Student: Which surface does this minibinder cover on its target, a Streptomyces DUF1877 family protein?

Target: MNVSLFPLPVQEVLSGFGWVVSRFQALRQDESAEVCDLGEDSGIVESFFARIEAGDVAKLAVSGGALLGDDGFGMVCSYLTVSQVREVSELLSYLDLRQVMGAAPEVLEGVIRGRIPEGYLDDLKSTLIDLWKIYETASRGDMCIVQIYEG

Starting binder: SAARVYSKILMNARKKGRPPSPSTTEDDFEALRNARTVEEFAEIFERIYGEPDDDARALIEEFVAAQ

In silico complex, binder last:
């Protein structure tokens, strides 16, 4: 399951699922840096946060938003309010990336079947940096975060 | 999260070649997303996609619990 996240002003979220999806597709077609694509790593990232004691607010960072709509075929949209984005962004700013990555091999033993693939820790670090940047961007802009789920 | 589980339910139907019934409306999808019990969800799901199999029912239980 793929999860993609991007900032969006509340007025555009209130325009509904169809508008939100059209914005997502435009951003993805342009390969915009404003889209954080977690890909199939989204479940691993969510489990990772649950294990590092990041609290209930950290569960919102990946897939905890309120349901907005769906296409009936597996694409689902959720979003975080402006205040939820600020809470997540603040929480993420207190996490020490070096400490988080130092713990990652042990945490990942409980999540990944078999050996950790070569380069996976570097990819995870890059993904976490992108996730933190998108929340910081959204928080500074007083925006929502949209979460798009695709199979 | 509830949204992740909901997406898995829809993807399971798609992977099993069960598209939404042609008579399905946006109100039906909204009712499905807002169902509060397994029985309510399963009844609406059956109208849209057909009878849930064991895999879908397990996910439905997970979704309702995550609400």
């Amino acid at each position: 399951m793929n999860v993609s996240l991007f900032p969006l002003p509340v007025q555009e979220v209130l325009s509904g699922f169809g508008w939100v999806v059209s914005r997502f597709q435009a951003l993805r077609q342009d390969e915009s840096a404003e889209v954080c694509d977690l890909g199939e790593d989204s479940g691993i990232v969510e489990s990772f946060f649950a294990r590092i004691e990041a609290g209930d607010v950290a569960k919102l960072a990946v897939s905890g938003g309120a349901l907005l709509g769906d296409d009936g075929f597996g694409m689902v949209c959720s979003y975080l309010t402006v205040s939820q984005v600020r809470e997540v962004s603040e929480l993420l700013s207190y996490l020490d990336l070096r400490q988080v990555m130092g713990a990652a091999p042990e945490v990942l033993e409980g999540v990944i079947r078999g050996r950790i693939p070569e380069g996976y820790l570097d990819d995870l670090k890059s993904t976490l940096i992108d996730l933190w940047k998108i929340y910081e961007t959204a928080s500074r802009g007083d925006m929502c975060i949209v979460q798009i789920y695709e199979g | 999260s509830a949204a992740r589980v909901y997406s898995k339910i829809l993807m399971n139907a798609r992977k099993k070649g069960r598209p939404p019934s042609p008579s399905t409306t946006e109100d039906d999808f909204e009712a499905l997303r807002n169902a509060r019990t397994v029985e309510e969800f399963a009844e609406i799901f059956e109208r849209i996609y057909g009878e849930p199999d064991d895999d879908a029912r397990a996910l439905i239980e997970e979704f309702v619990a995550a609400q």

Tutor: Mainly strands bearing the target's Leu67, Val76 and Tyr149, and the loop following Asp70, with Met1 and Glu46 nearby. The binder's first helix supplies most contacts. Every structure and every gain, loss or tie here is computed, not measured.

Student: The binder's Arg4 forms a salt bridge with target Glu46 and hydrogen-bonds to Ser42, Leu10 lies against the loop, and Tyr49 hydrogen-bonds to the Gly72 backbone. How would you categorise Arg4Phe with Leu10Asn and Tyr49Arg?

Tutor: Strongly affinity-reducing, by prediction. No reliable pose emerges. Losing Arg4's charge may matter, but the mutations can't be separated.

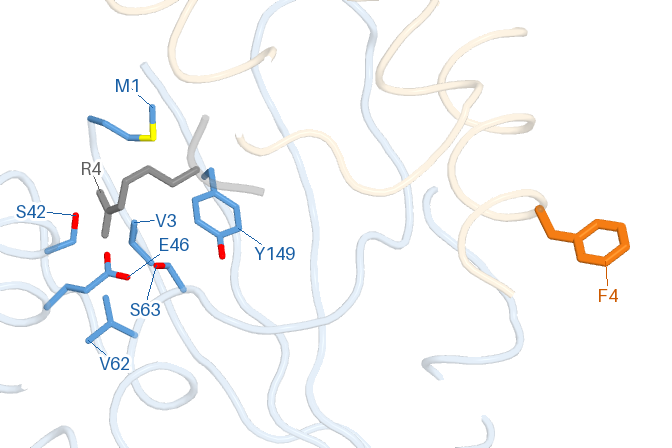
Arg4Phe overlaid on the earlier pose near target Ser42 and Glu46, with the old side chain gray, the new orange and target residues blue. In every panel, a dashed line is a polar contact in that particular model; only those that persist from model to model count as bonds in the text.

Student: Ala3 touches the target's Leu67 and Tyr149. Where does Ala3Pro land relative to the parent sequence, our best design so far?

Tutor: Above it in the predictions, so it becomes the parent. Proline adds target Gly64 and Ser78, and binder Tyr6 now reaches Leu67. Proline is well tolerated at a helix's start, and its ring probably fills this spot better.

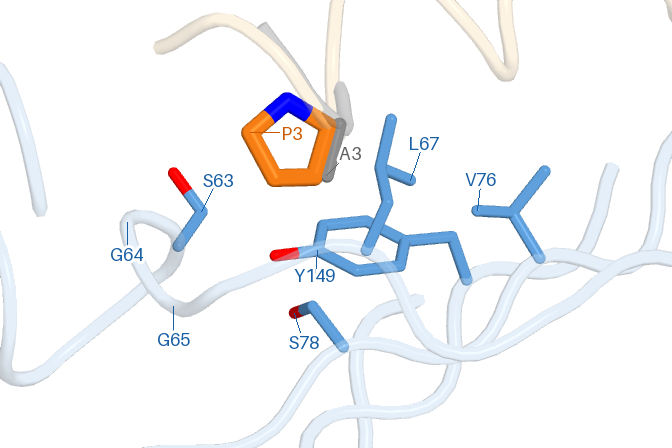
Ala3Pro with target Gly64, Leu67, Ser78 and Tyr149.

Student: Lys8 rests against target Met1. Does Lys8Tyr compromise binding?

Tutor: No, it's predicted to match the parent, which stays. Tyrosine also touches only Met1, so the ring apparently adds little.

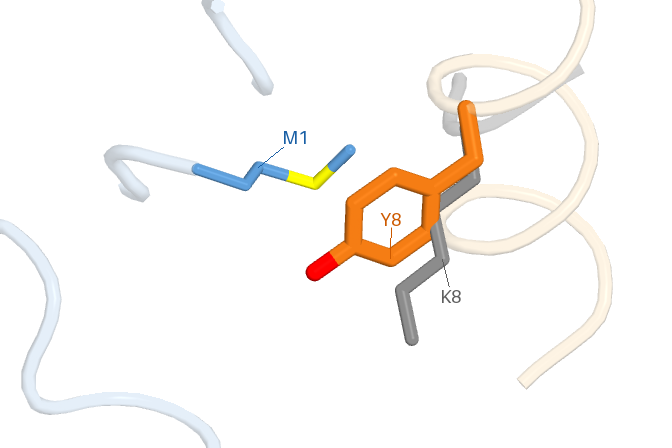
Lys8Tyr beside target Met1.

Student: Ser1 hydrogen-bonds to target Ser63. Ser7 touches Met1 and Val76 and hydrogen-bonds to the Gly74 backbone, while Leu10 meets Asp70, Gly72 and Gly74. Would Ser1Thr, Ser7Gly and Leu10Phe together outcompete the parent?

Tutor: No, the variant is expected to lose badly. Thr1 keeps its bond and Phe10 reaches target Phe73 and Val76, but Gly7 loses the hydrogen bond and only grazes the surface. Glycine may also loosen the helix, though no single cause is isolated.

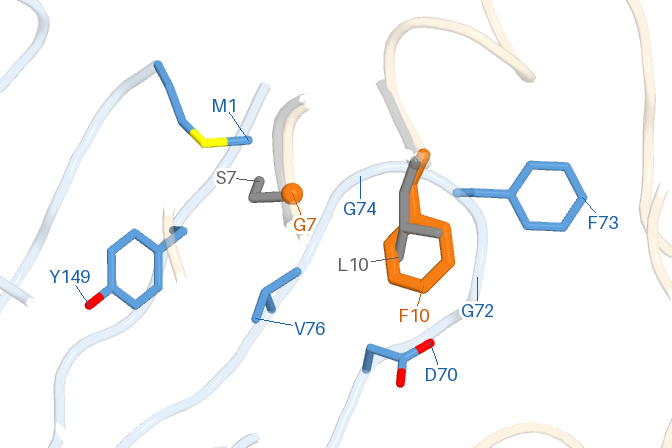
Leu10Phe and Ser7Gly near target Met1, Asp70, Phe73 and Val76.

Student: Pro3, Tyr6 and Phe63 all touch target Leu67, and Tyr6 hydrogen-bonds to Asp70. Would Pro3Asn, Tyr6Leu and Phe63Tyr make the binder better?

Tutor: Probably not; it looks far worse, with no dependable pose. Removing the rings at positions 3 and 6 could undo the packing around Leu67, and leucine can't supply that hydrogen bond.

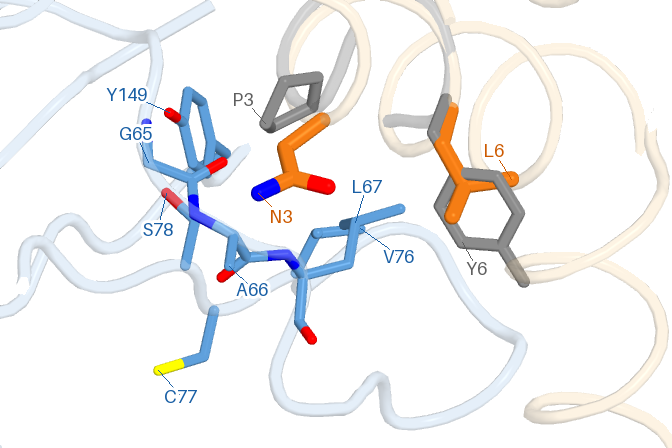
Pro3Asn and Tyr6Leu overlaid on the earlier pose near target Leu67, Val76 and Tyr149.

Student: Phe29, in the binder's second helix, touches target Gly72. Does Phe29Trp strengthen or weaken the complex?

Tutor: It weakens it in the model. Tryptophan still meets only Gly72, so its extra bulk may be awkward beside the loop.

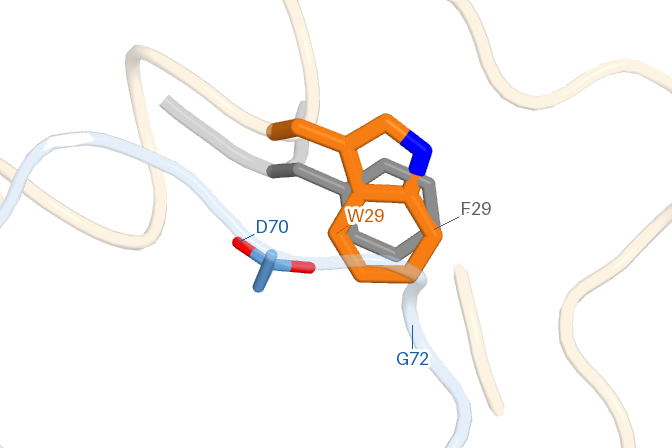
Phe29Trp near target Asp70 and Gly72.

Student: And how would you categorise Phe29Leu, at that same Gly72 contact?

Tutor: Affinity-enhancing, as predicted, and it's carried forward. The contact is still Gly72, which doesn't explain the gain. Alongside tryptophan's result, it suggests a smaller hydrophobic side chain fits more comfortably.

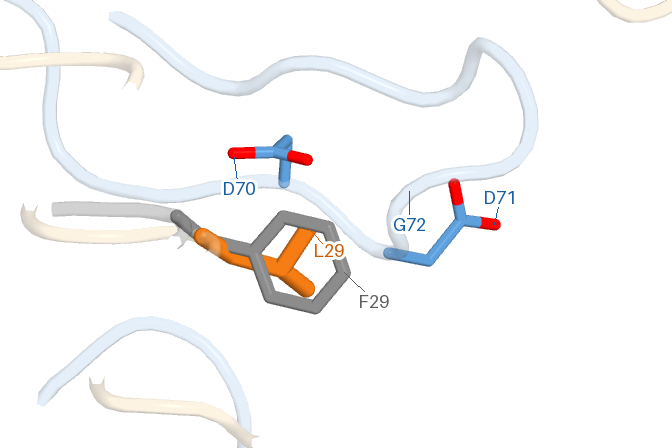
Phe29Leu near target Asp70, Asp71 and Gly72.

Student: Leu10 still meets the target's Asp70, Gly72 and Gly74. Where does Leu10Phe alone land?

Tutor: Below the parent, computationally. The ring trades Gly74 for Phe73 and Val76. Other binder residues gain contacts, but Ser7 loses its hydrogen bond to Gly74. The ring may be shifting the helix against the loop.

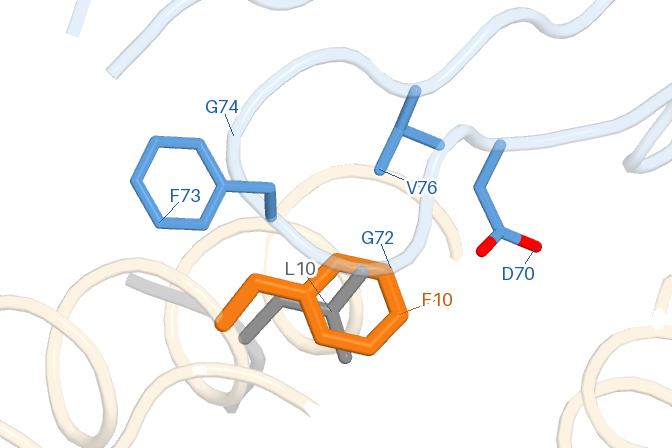
Leu10Phe against target Asp70, Gly72, Phe73, Gly74 and Val76.

Student: Ser1 bonds to target Ser63, Arg4 to Ser42 and Glu46, and Tyr49 to Gly72. Do Ser1Thr, Arg4Leu and Tyr49Thr compromise binding?

Tutor: Yes, severely, the predictions say, and the pose is uncertain. Leucine can't form the salt bridge and threonine is probably too short to replace Tyr49; either could be responsible.

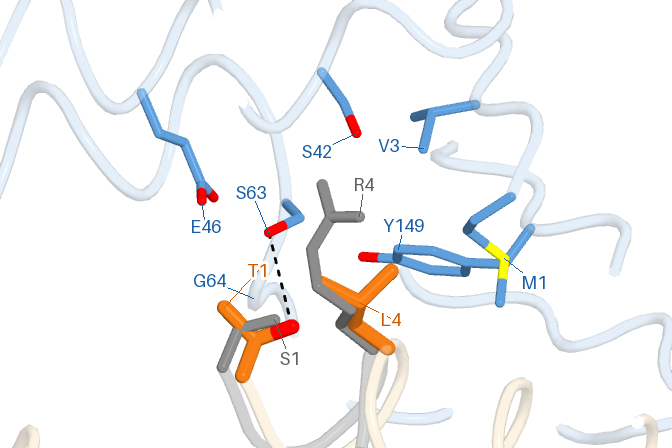
Arg4Leu and Ser1Thr near target Ser42, Glu46 and Ser63.

Student: Glu26 only brushes target Asp70. Would Glu26Asp outcompete the parent?

Tutor: Plausibly not; they look evenly matched, and the parent stays. The shorter aspartate makes no lasting contact, but there was little to lose.

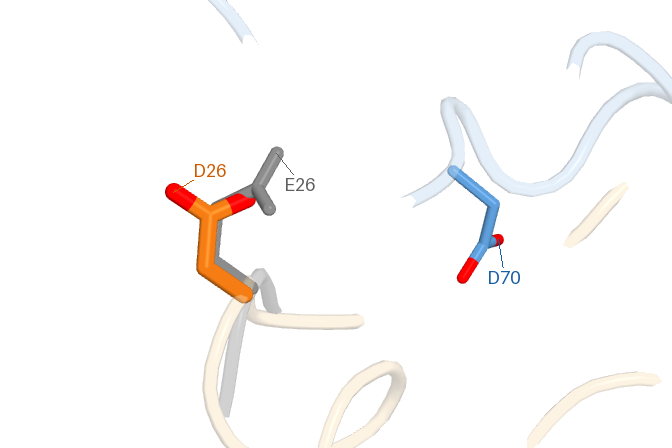
Glu26Asp near target Asp70.

Student: Ser7 contacts the target's Met1, Val76 and Gly74 backbone, Glu26 skims Asp70, and Phe63 touches Leu67. Would Ser7Met, Glu26Asp and Phe63Tyr make the binder better?

Tutor: Probably, yes, and all are carried forward. Met7 gives up the hydrogen bond but lies against Met1, Gly74, Val76, Tyr149 and Glu150. Tyr63 keeps Leu67, and Asp26 stays clear. Elsewhere some packing is lost, while binder Ser1 and Arg14 gain hydrogen bonds to target backbone. Methionine filling a largely hydrophobic patch is an attractive explanation, but it isn't tested alone.

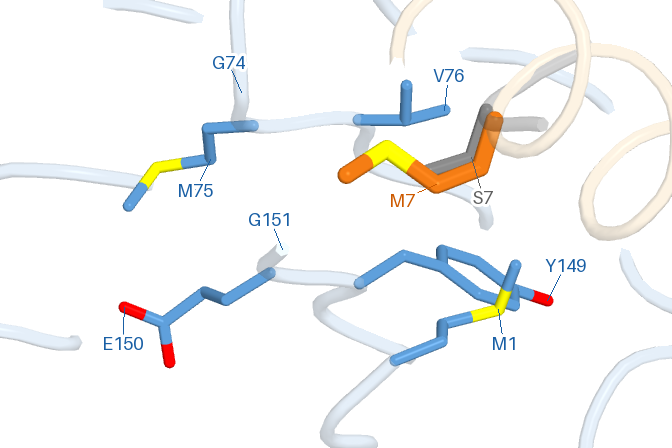
Ser7Met among target Met1, Gly74, Val76, Tyr149 and Glu150.

Student: Arg4 touches target Met1 and bonds to Ser42 and Glu46. Does Arg4Lys strengthen or weaken the complex?

Tutor: Neither, by prediction, so arginine stays. Lysine keeps both the hydrogen bond and the salt bridge, suggesting that a long, positive side chain is what counts.

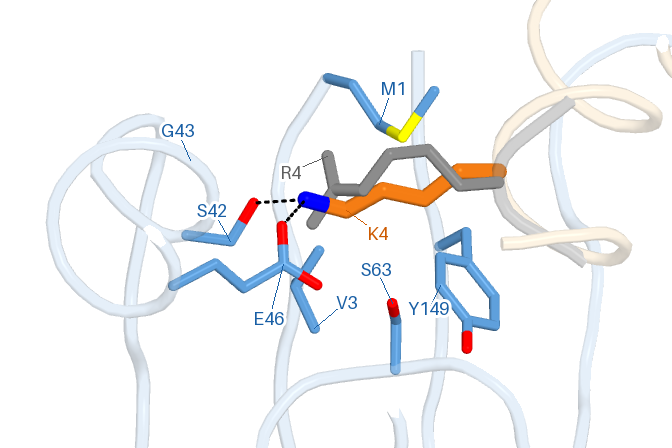
Arg4Lys near target Met1, Ser42 and Glu46.

Student: Tyr6 sits on the target's Leu67 and Val76 and hydrogen-bonds to Asp70. How would you categorise Tyr6Phe?

Tutor: Sharply affinity-reducing in the model, leaving no trustworthy pose. Only the hydroxyl is removed, so its bond to Asp70 is probably an anchor. The earlier leucine lacks it too.

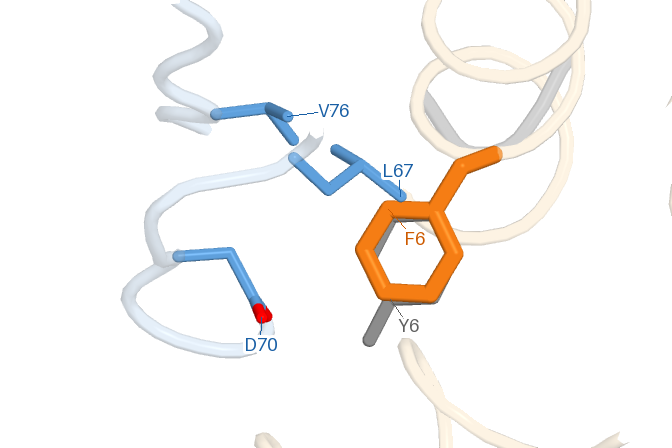
Tyr6Phe overlaid on the earlier pose beside target Leu67, Asp70 and Val76.

Student: Met11 touches target Met1 and Gly151, Leu29 now spans Asp70 to Gly72, and Arg33 forms a salt bridge with Asp70. Where does Met11Val with Leu29Ile and Arg33Gln land?

Tutor: Far below the parent in the predictions, without a settled pose. Glutamine removes the charge, and beta-branched valine and isoleucine suit helices less well. Any could contribute.

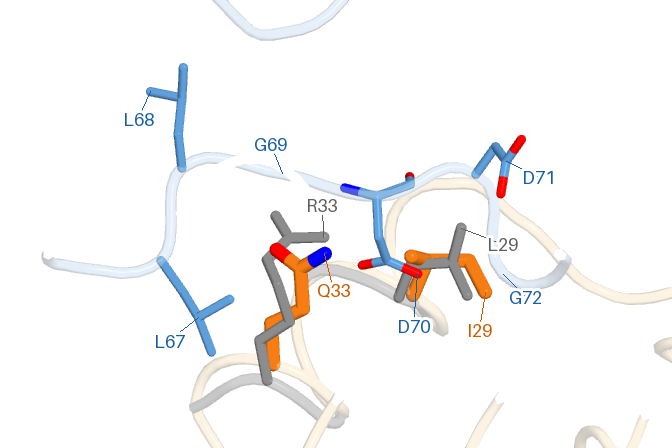
Arg33Gln and Leu29Ile overlaid on the earlier pose near target Leu67, Asp70 and Gly72.

Student: Arg14 touches target Phe73 and hydrogen-bonds to the Gly151 backbone. Pro20, in a binder loop, grazes Gly72 and Phe73, and Leu29 lines the target loop. Do Arg14Ile, Pro20His and Leu29Ile compromise binding?

Tutor: Yes, heavily, as computed; the pose is again unreliable. Isoleucine can't make Arg14's bond, though Leu29Ile, shared with the previous trial, is also suspect.

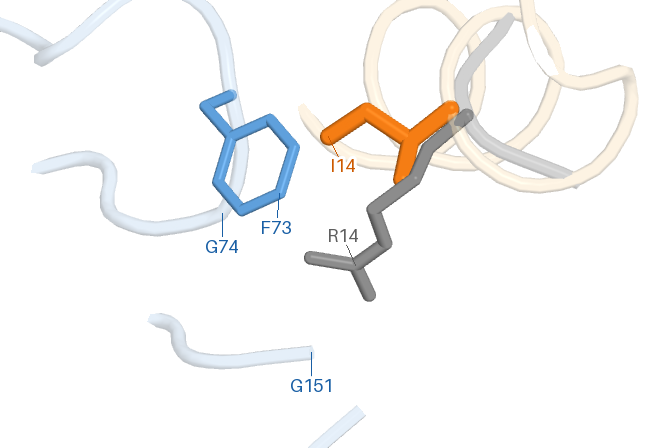
Arg14Ile overlaid on the earlier pose near target Phe73, Gly74 and Gly151.

Student: Leu10 touches target Asp70 and Gly72, Pro20 skims the loop, and Arg33 lies on Leu67 and Gly69 while pairing with Asp70. Would Leu10Arg, Pro20Val and Arg33Phe outcompete the parent?

Tutor: No, the variant is expected to lose by a wide margin. Arg10 takes over the Asp70 salt bridge, Val20 meets Gly72, and Phe33 covers Leu67 through Asp70. But binder Met7, Arg14 and Leu29 each lose a loop contact. A salt bridge from another position may not substitute, although the causes remain entangled.

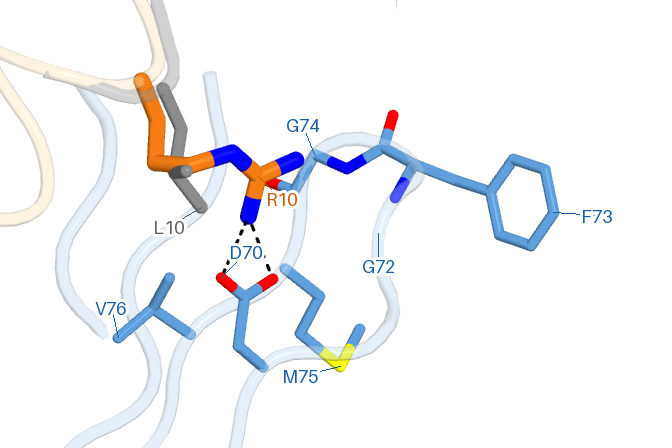
Leu10Arg near target Asp70, Gly72 and Val76.

Student: Which design comes out best overall?

Tutor: The one carrying Ala3Pro, Ser7Met, Glu26Asp, Phe29Leu and Phe63Tyr. It's predicted to be far better than the start, with a confidently modelled interface.

Final binder: SAPRVYMKILMNARKKGRPPSPSTTDDDLEALRNARTVEEFAEIFERIYGEPDDDARALIEEYVAAQ

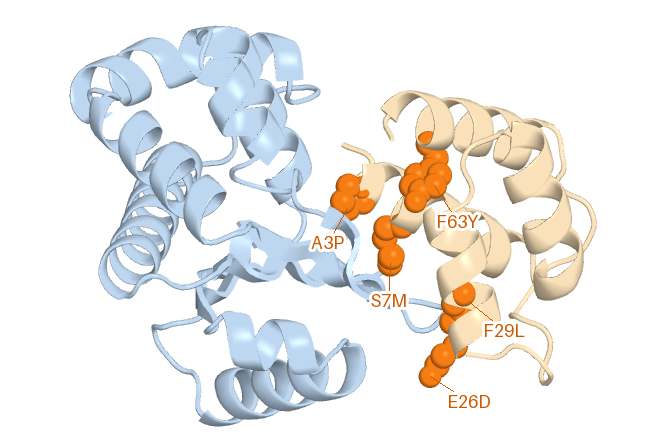
The final complex, with the target pale blue, the binder pale orange and side chains differing from the start as orange spheres.

Student: So what does this target want from a binder?

Tutor: The predictions favor polar anchors around close hydrophobic packing. The clearest is binder Tyr6, with its hydroxyl on target Asp70. Binder position 4 suits arginine or lysine facing Glu46, proline at 3 fits against Leu67 and Tyr149, and leucines at 10 and 29 suit the Gly72 loop.

Met7 over target Val76 and Tyr149 looks useful, as do binder Arg14, Arg33 and Tyr49 with their polar contacts, though that evidence comes from combined mutations. Binder positions 8 and 26 tolerate the changes tried. The predictions argue against removing Tyr6's hydroxyl, stripping several polar anchors at once, or putting bulky rings at 10 and 29.